The target is a Paenibacillus HAD superfamily hydrolase (TIGR01509/TIGR01549 family).

Target sequence: MTNPEMWDLIKQQYSLAPSVEEIIDYQLNAKIKHLQDIEIFPIRGIPELIDELKIRKIPIAVASSSPRRFIEEVLSKFIITHEFNCIVSGEEVPKGKPAPDVYIEAAKQLNVNPSKCIVLEDSRNGIAAAKAAGMRCIGYVNANSGNQDLSSADFIIQSIDEILTKDLISENGG

Starting nanobody, numbered sequentially rather than by an antibody scheme: EVQLVESGGGVVQPGGSLRLSCVASRISVSDYATAWYRQTPGNQRDWLATITISGRTNYADSVKGRFTVSRDNAKNTVYLQMNSLRPEDTALYYCRDAFRNYWGQGTLVTVSS

A model of the two together, with the target as the first chain:
Amino acid sequence: MTNPEMWDLIKQQYSLAPSVEEIIDYQLNAKIKHLQDIEIFPIRGIPELIDELKIRKIPIAVASSSPRRFIEEVLSKFIITHEFNCIVSGEEVPKGKPAPDVYIEAAKQLNVNPSKCIVLEDSRNGIAAAKAAGMRCIGYVNANSGNQDLSSADFIIQSIDEILTKDLISENGG
Amino acid sequence: EVQLVESGGGVVQPGGSLRLSCVASRISVSDYATAWYRQTPGNQRDWLATITISGRTNYADSVKGRFTVSRDNAKNTVYLQMNSLRPEDTALYYCRDAFRNYWGQGTLVTVSS
């Protein structure tokens, strides 16, 4: 199994809220060809990001277009299911991305204001959904997502570790 | 190849204690989250506890307060300390990390008077 095939199967997305009850929306968007394949890994930097957010007591969520069972299987495979305060599947909301429904529902379940959320996204439609929800959005350049137009994101990163090293989850003044 | 091997099971009376070990080879236990599971005959494996790469822990409600997961990086081992054991804790116990996608043989814990 080649690395490109593994990367095509998995997309991971986060949203962060920098203030009281900060929220991360996490979206995994996977085109499944071989999800059951043995040596798939989370996107580099994701486990470290989750650890830091939990240490800072920032609420995090997954908001994904995928069916709930698929989301839960992926999270279980990476042993991160119980890190998330909530999981929202696109099947559970009226309209999918680029509509904001999944992100608005995630913010509602976390009991926080959407304007205080930060979303990590690797797709044009996902960024549009985050912006339509009134959230800040970090666009992640993911080789496995194809050539996505990330220009509507508030920040664009090449690797997940930039979120912490560039302090993208800190509030400016709050 | 990469292996996680469970040990430390045995027979114990209700209220007793056991410590299970999950020894890793060819990978470091600090590089991946490790979780403990158990399975009774005819049932699916139930998640019990996780220790993350930074050492944070999460527990299933059924074992919170009684079970403690810990890690010793020098011995490349993750432990599950089981206290106040009950007959319903009788099961085959497994560890798994985020790197591998298969189950080992497990270690049997029997709680009986």

All structures and outcomes here are computed predictions, and none has been tested experimentally.

## Trial 1: R56Q

Relative to the starting sequence, R56Q in CDR2 is predicted to make the nanobody a far poorer binder. R56 forms salt bridges with target D51 and E83 and lies against target K54. Glutamine is shorter and neutral, and the variant has no reliable modelled pose, suggesting that this acidic patch needs a positive partner.

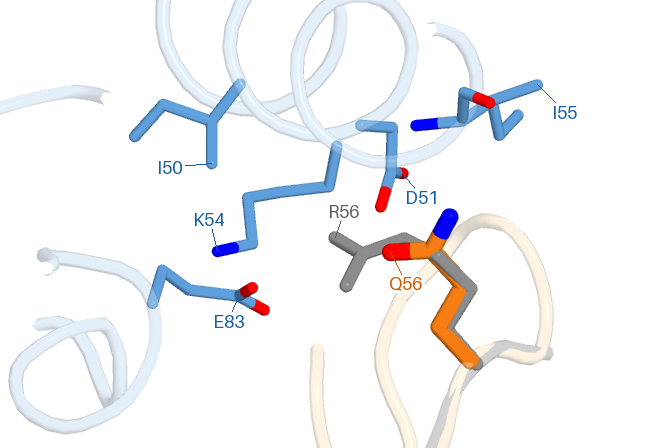
R56Q overlaid on the parent pose, with the old side chain gray, the new one orange, and target residues including D51, K54 and E83 blue. Throughout, dashed lines are the polar contacts of just the one model drawn; the discussion ignores those that don't recur across predictions.

## Trial 2: I53S, N58Y, A98I, F99Y

With I53S and N58Y in CDR2 and A98I and F99Y in CDR3, the binder is expected to bind far less tightly. In the parent sequence, I53 rests on target P47 and E48, N58 grazes target H82 and E83, A98 meets target F78 and I79, and F99 meets target F41. Added bulk may crowd the interface, but the variant cannot be placed confidently and no substitution can be singled out.

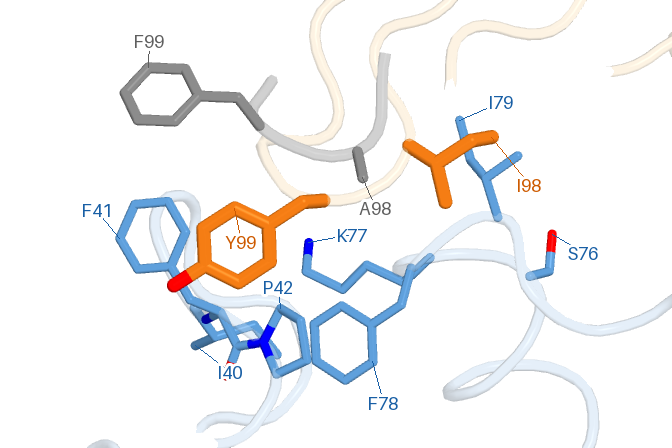
A98I and F99Y overlaid on the parent pose, near target F41, F78 and I79.

## Trial 3: T52E

With T52E in CDR2, the binder is predicted to fall far short of the parent sequence. T52 hydrogen-bonds to target D51, whereas the variant finds no dependable pose. Glutamate probably suffers repulsion from target D51 and E83.

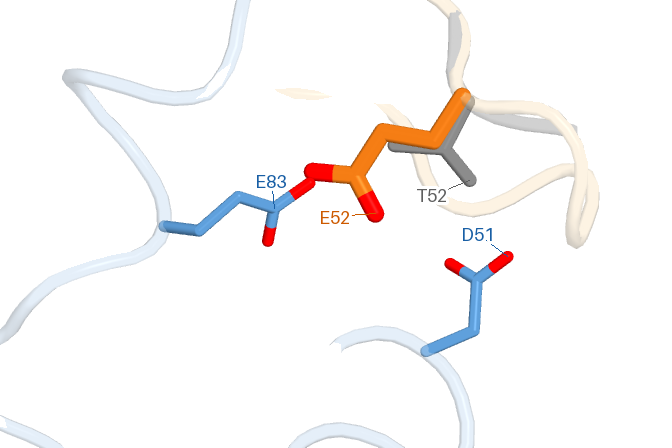
T52E overlaid on the parent pose, beside target D51 and E83.

## Trial 4: T50D, T52I, I53G, N101H

The modelled complex with the T50D, T52I, I53G and N101H variant is much weaker than with the parent sequence. Originally, CDR2's T50 touches target I79, T52 hydrogen-bonds to target D51, and I53 covers target P47 and E48, while CDR3's N101 hydrogen-bonds to target K77. No clear pose remains. Charge beside a hydrophobic residue, lost hydrogen bonds and lost packing could each contribute.

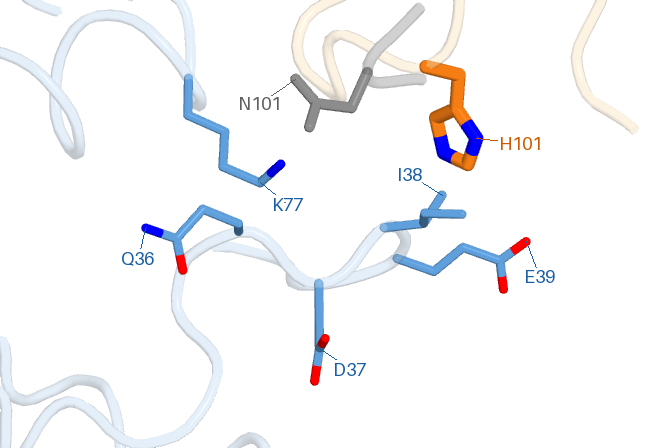
N101H overlaid on the parent pose, near target Q36, E39 and K77.

## Trial 5: R96L

The binder bearing R96L in CDR3 is predicted to engage the target far less tightly than the parent sequence does. R96 hydrogen-bonds to the backbone of target S76 and K77 and leans on target I79. Leucine offers hydrophobic surface but no side-chain donors, which may explain why the variant has no settled pose.

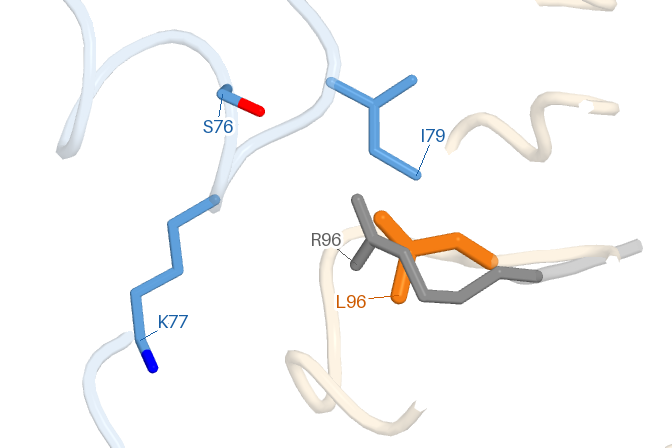
R96L with target S76, K77 and I79.

## Trial 6: A98E

Relative to the parent sequence, A98E in CDR3 yields a much poorer predicted binder. The small A98 side chain nestles against target F78 and I79. The variant cannot be positioned reliably, and glutamate is probably too large or too charged for this hydrophobic spot.

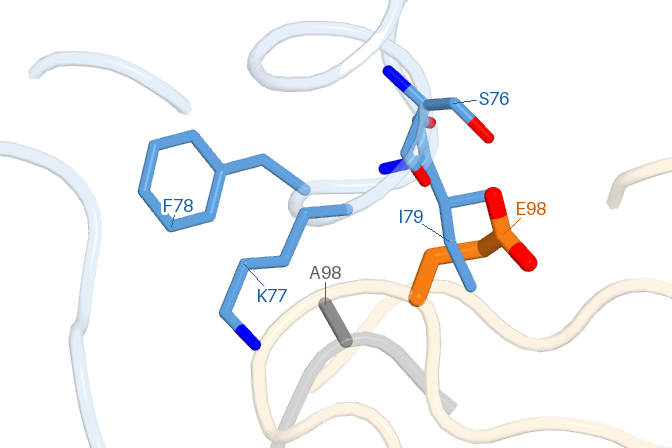
A98E overlaid on the parent pose, near target F78 and I79.

## Trial 7: D97R

With D97R in CDR3, the binder is expected to bind far more tightly, and the variant becomes the parent sequence. D97 only brushes target I79, whereas the longer, positive R97 forms a salt bridge with target E39, the likely source of the gain.

Elsewhere, binder N58 gains a hydrogen bond to the backbone of target H82, and binder F99 reaches target P42. Binder R96 trades its bond to the target K77 backbone for one to the target S76 side chain, and binder I53 leaves target E48.

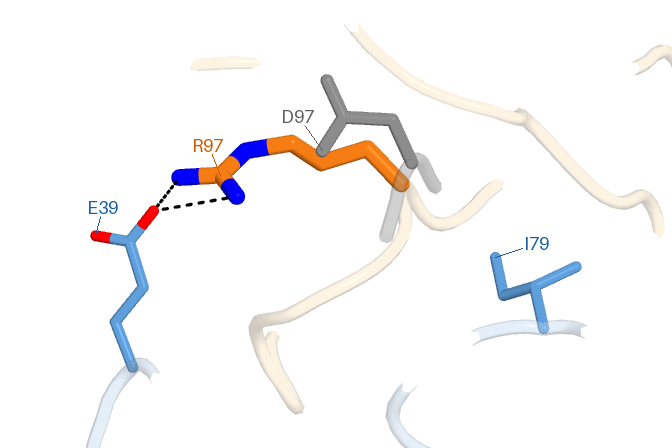
D97R with target E39 and I79.

## Trial 8: A33V, S54I, R56L, N58S

With A33V in CDR1 and S54I, R56L and N58S in CDR2, the binder is predicted to underperform the parent sequence badly. Beforehand, A33 touches target I79, S54 and R56 bond with target D51, R56 also pairs with target E83, and N58 holds the target H82 backbone. No trustworthy pose emerges. Losing R56 is a plausible cause given trial 1, although the other substitutions may add to the damage.

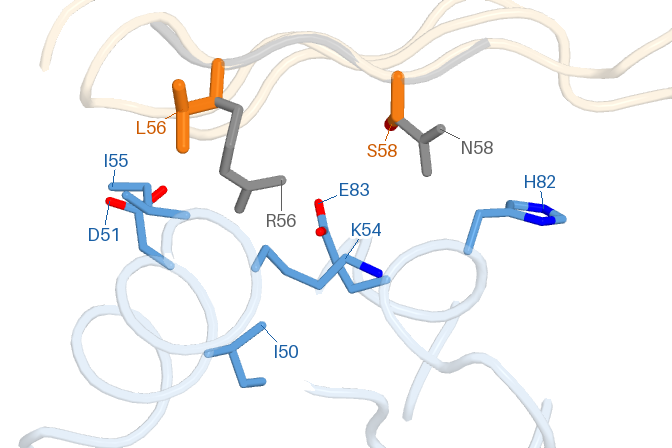
R56L and N58S overlaid on the parent pose, near target D51, H82 and E83.

## Trial 9: S30K

The binder bearing S30K in CDR1 is computed to engage the target about as tightly as the parent sequence does. Neither serine nor lysine makes a lasting target contact, so the new charge apparently finds no partner. The parent sequence is unchanged.

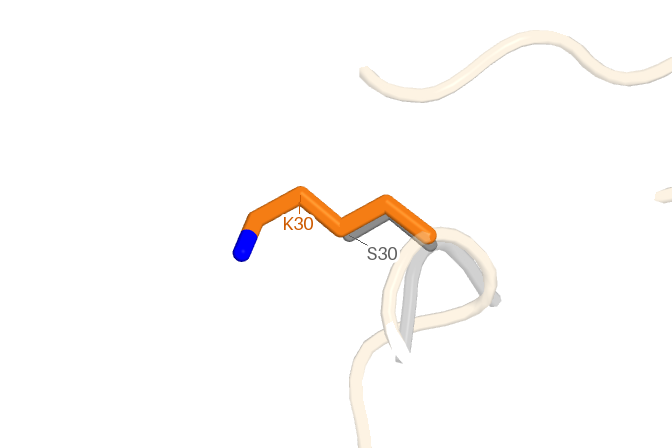
S30K, with no target residue close enough to draw.

## Trial 10: T52H

Relative to the parent sequence, T52H makes the nanobody a better predicted binder and is carried forward. In this parent, T52 only skims target D51 and E83. Histidine lies against target E83 and hydrogen-bonds to it, and binder N58 also gains a hydrogen bond there. The ring seems to supply reach and a donor without the negative charge tried in trial 3.

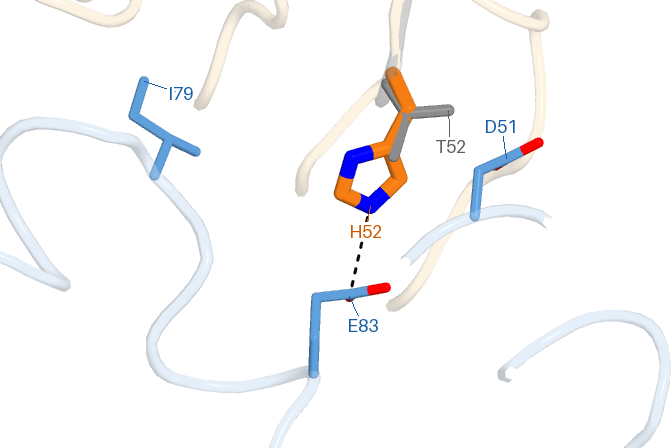
T52H with target D51, I79 and E83.

## Trial 11: R97D

The complex with the R97D variant is predicted to be far weaker than with the parent sequence. The salt bridge to target E39 disappears, leaving D97 in glancing contact with target I79. Binder F99 also loses its contact with target P42 and the main-chain hydrogen bonds it now makes to target I40 and K77. The reversal supports trial 7 and suggests that R97 helps seat the neighbouring CDR3 backbone.

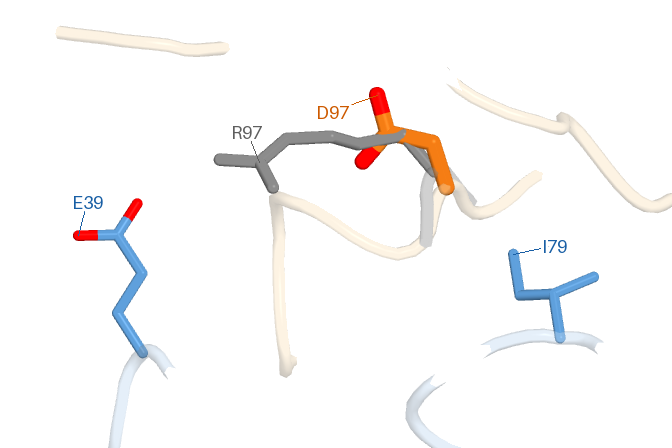
R97D with target E39 and I79.

## Trial 12: H52L, R97D, A98L, F99Y

With H52L, R97D, A98L and F99Y, the binder is expected to bind much less tightly. The substitutions remove the groups that bond H52 to target E83 and R97 to target E39, and add bulk near target F41, F78 and I79. The variant's pose is uncertain. R97D is harmful alone, so this result says little about the others.

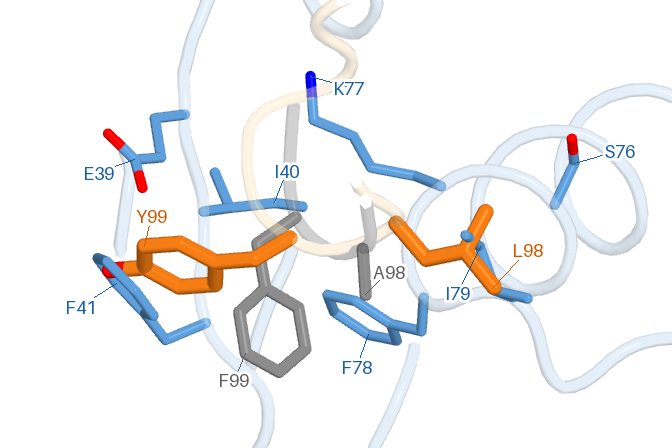
F99Y and A98L overlaid on the parent pose, near target F41, F78 and I79.

## Trial 13: A98S

With A98S in place, the binder is predicted to roughly match the parent sequence, which is retained. Serine sits against target F78 and I79 as alanine does. Together with trial 6, this suggests that some polarity is tolerated if the side chain stays small and neutral.

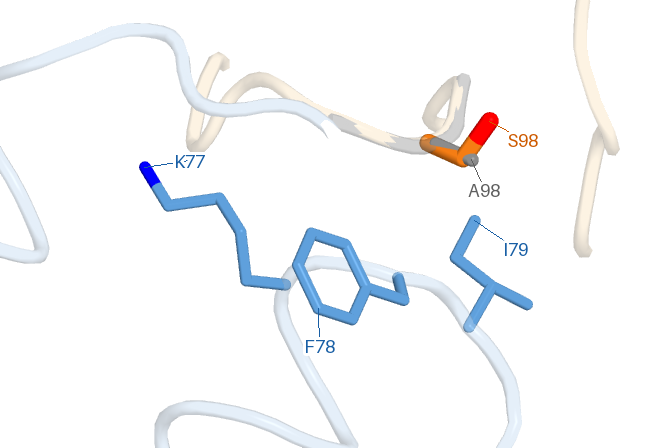
A98S with target K77, F78 and I79.

## Trial 14: F99D

The computed complex with the F99D variant is far weaker than with the parent sequence. F99 contacts target F41, P42 and F78, while its backbone hydrogen-bonds to those of target I40 and K77. The variant has no convincing pose, probably because burying a carboxylate against this nonpolar surface is costly.

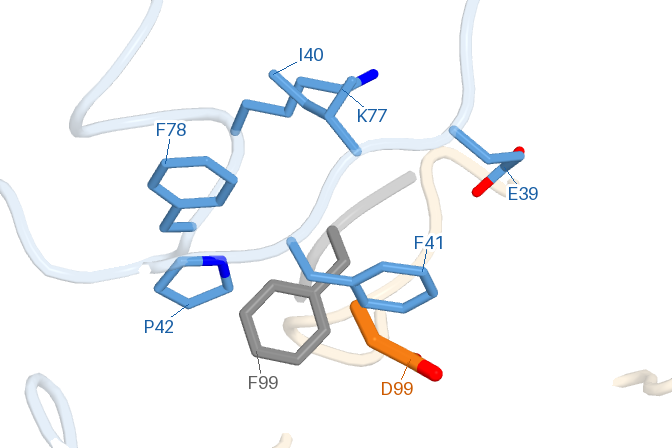
F99D with target I40, F41, P42, K77 and F78.

## Trial 15: S30K, T57L, A98S, F99G

The binder bearing S30K, T57L, A98S and F99G is predicted to engage the target more tightly than the parent sequence does, and replaces it. Binder positions 30 and 57, the latter in CDR2, make no persistent contact before or after, and S98 stays against target F78 and I79. G99 gives up the ring's contacts but keeps the backbone bonds to target I40 and K77, while binder Y32 now meets target F41.

Glycine may let the loop settle while Y32 partly stands in for the lost ring. However, although S30K and A98S are each about neutral alone, neither T57L nor F99G is isolated, so the gain belongs to the combination.

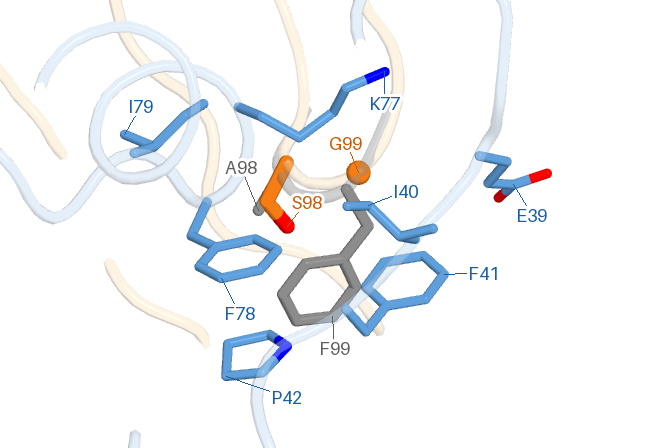
F99G and A98S with target I40, F41, K77, F78 and I79.

## Trial 16: Y32K

Relative to the parent sequence, Y32K in CDR1 is predicted to make a far poorer binder. Lysine still touches target F41, and binder R96 and S98 even gain hydrogen bonds to the backbones of target K77 and F78, respectively. These contacts do not explain the loss, though an aromatic ring may suit target F41 better than a flexible, charged chain.

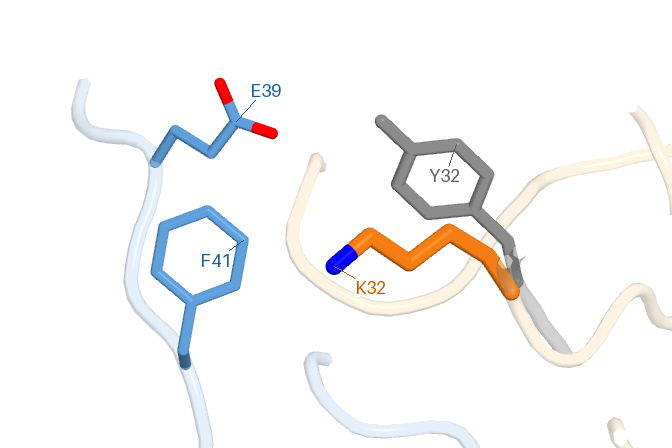
Y32K with target E39 and F41.

## Trial 17: G99E

With G99E, the binder is expected to bind far less tightly. E99 contacts target F41 and F78 and keeps the backbone bond to target K77, but loses that to target I40. Binder Y32 leaves target F41, and binder N101 lets go of target K77 and hydrogen-bonds to target E73. As in trial 14, an acid seems ill suited to this aromatic patch.

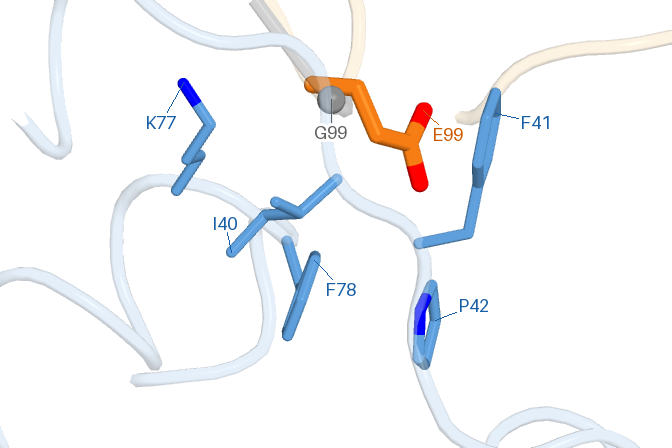
G99E with target I40, F41, K77 and F78.

## The resulting design

The best design comes from trial 15 and carries S30K, T52H, T57L, D97R, A98S and F99G. It is predicted to bind far better than the starting nanobody, with a confidently modelled interface.

Final sequence: EVQLVESGGGVVQPGGSLRLSCVASRISVKDYATAWYRQTPGNQRDWLATIHISGRLNYADSVKGRFTVSRDNAKNTVYLQMNSLRPEDTALYYCRRSGRNYWGQGTLVTVSS

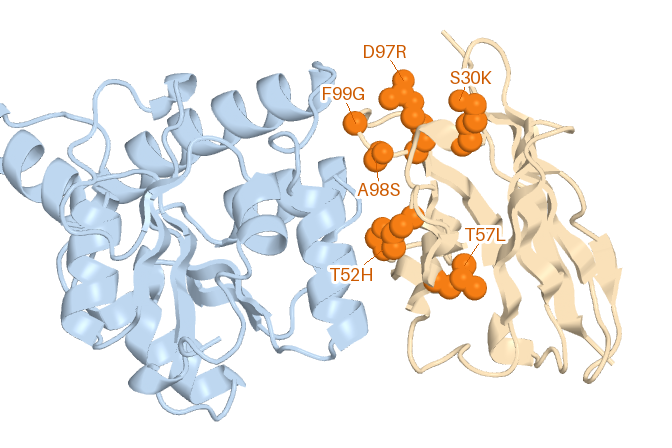
The final complex, with the target pale blue, the binder pale orange and side chains that differ from the start as orange spheres.

## What the target wants

The predictions favor positive charges and hydrogen-bond donors facing the target's acids. Binder R97 pairs with target E39, and binder R56 with target D51 and E83, supported by binder H52, S54 and N58. Arginine is also favored at binder position 96, where it bonds to target S76.

Around target F41, F78 and I79, they favor tyrosine at binder position 32, alanine or serine at 98, and a residue at 99 that preserves the backbone bonds to target I40 and K77. Phenylalanine does so, as does glycine in the final combination. Binder A35, W47, T50 and N101 complete the interface but are never varied alone.

The substitutions to avoid, by these predictions, are acids at binder positions 52, 97, 98 and 99, lysine at 32, and loss of the arginines at 56, 96 and 97.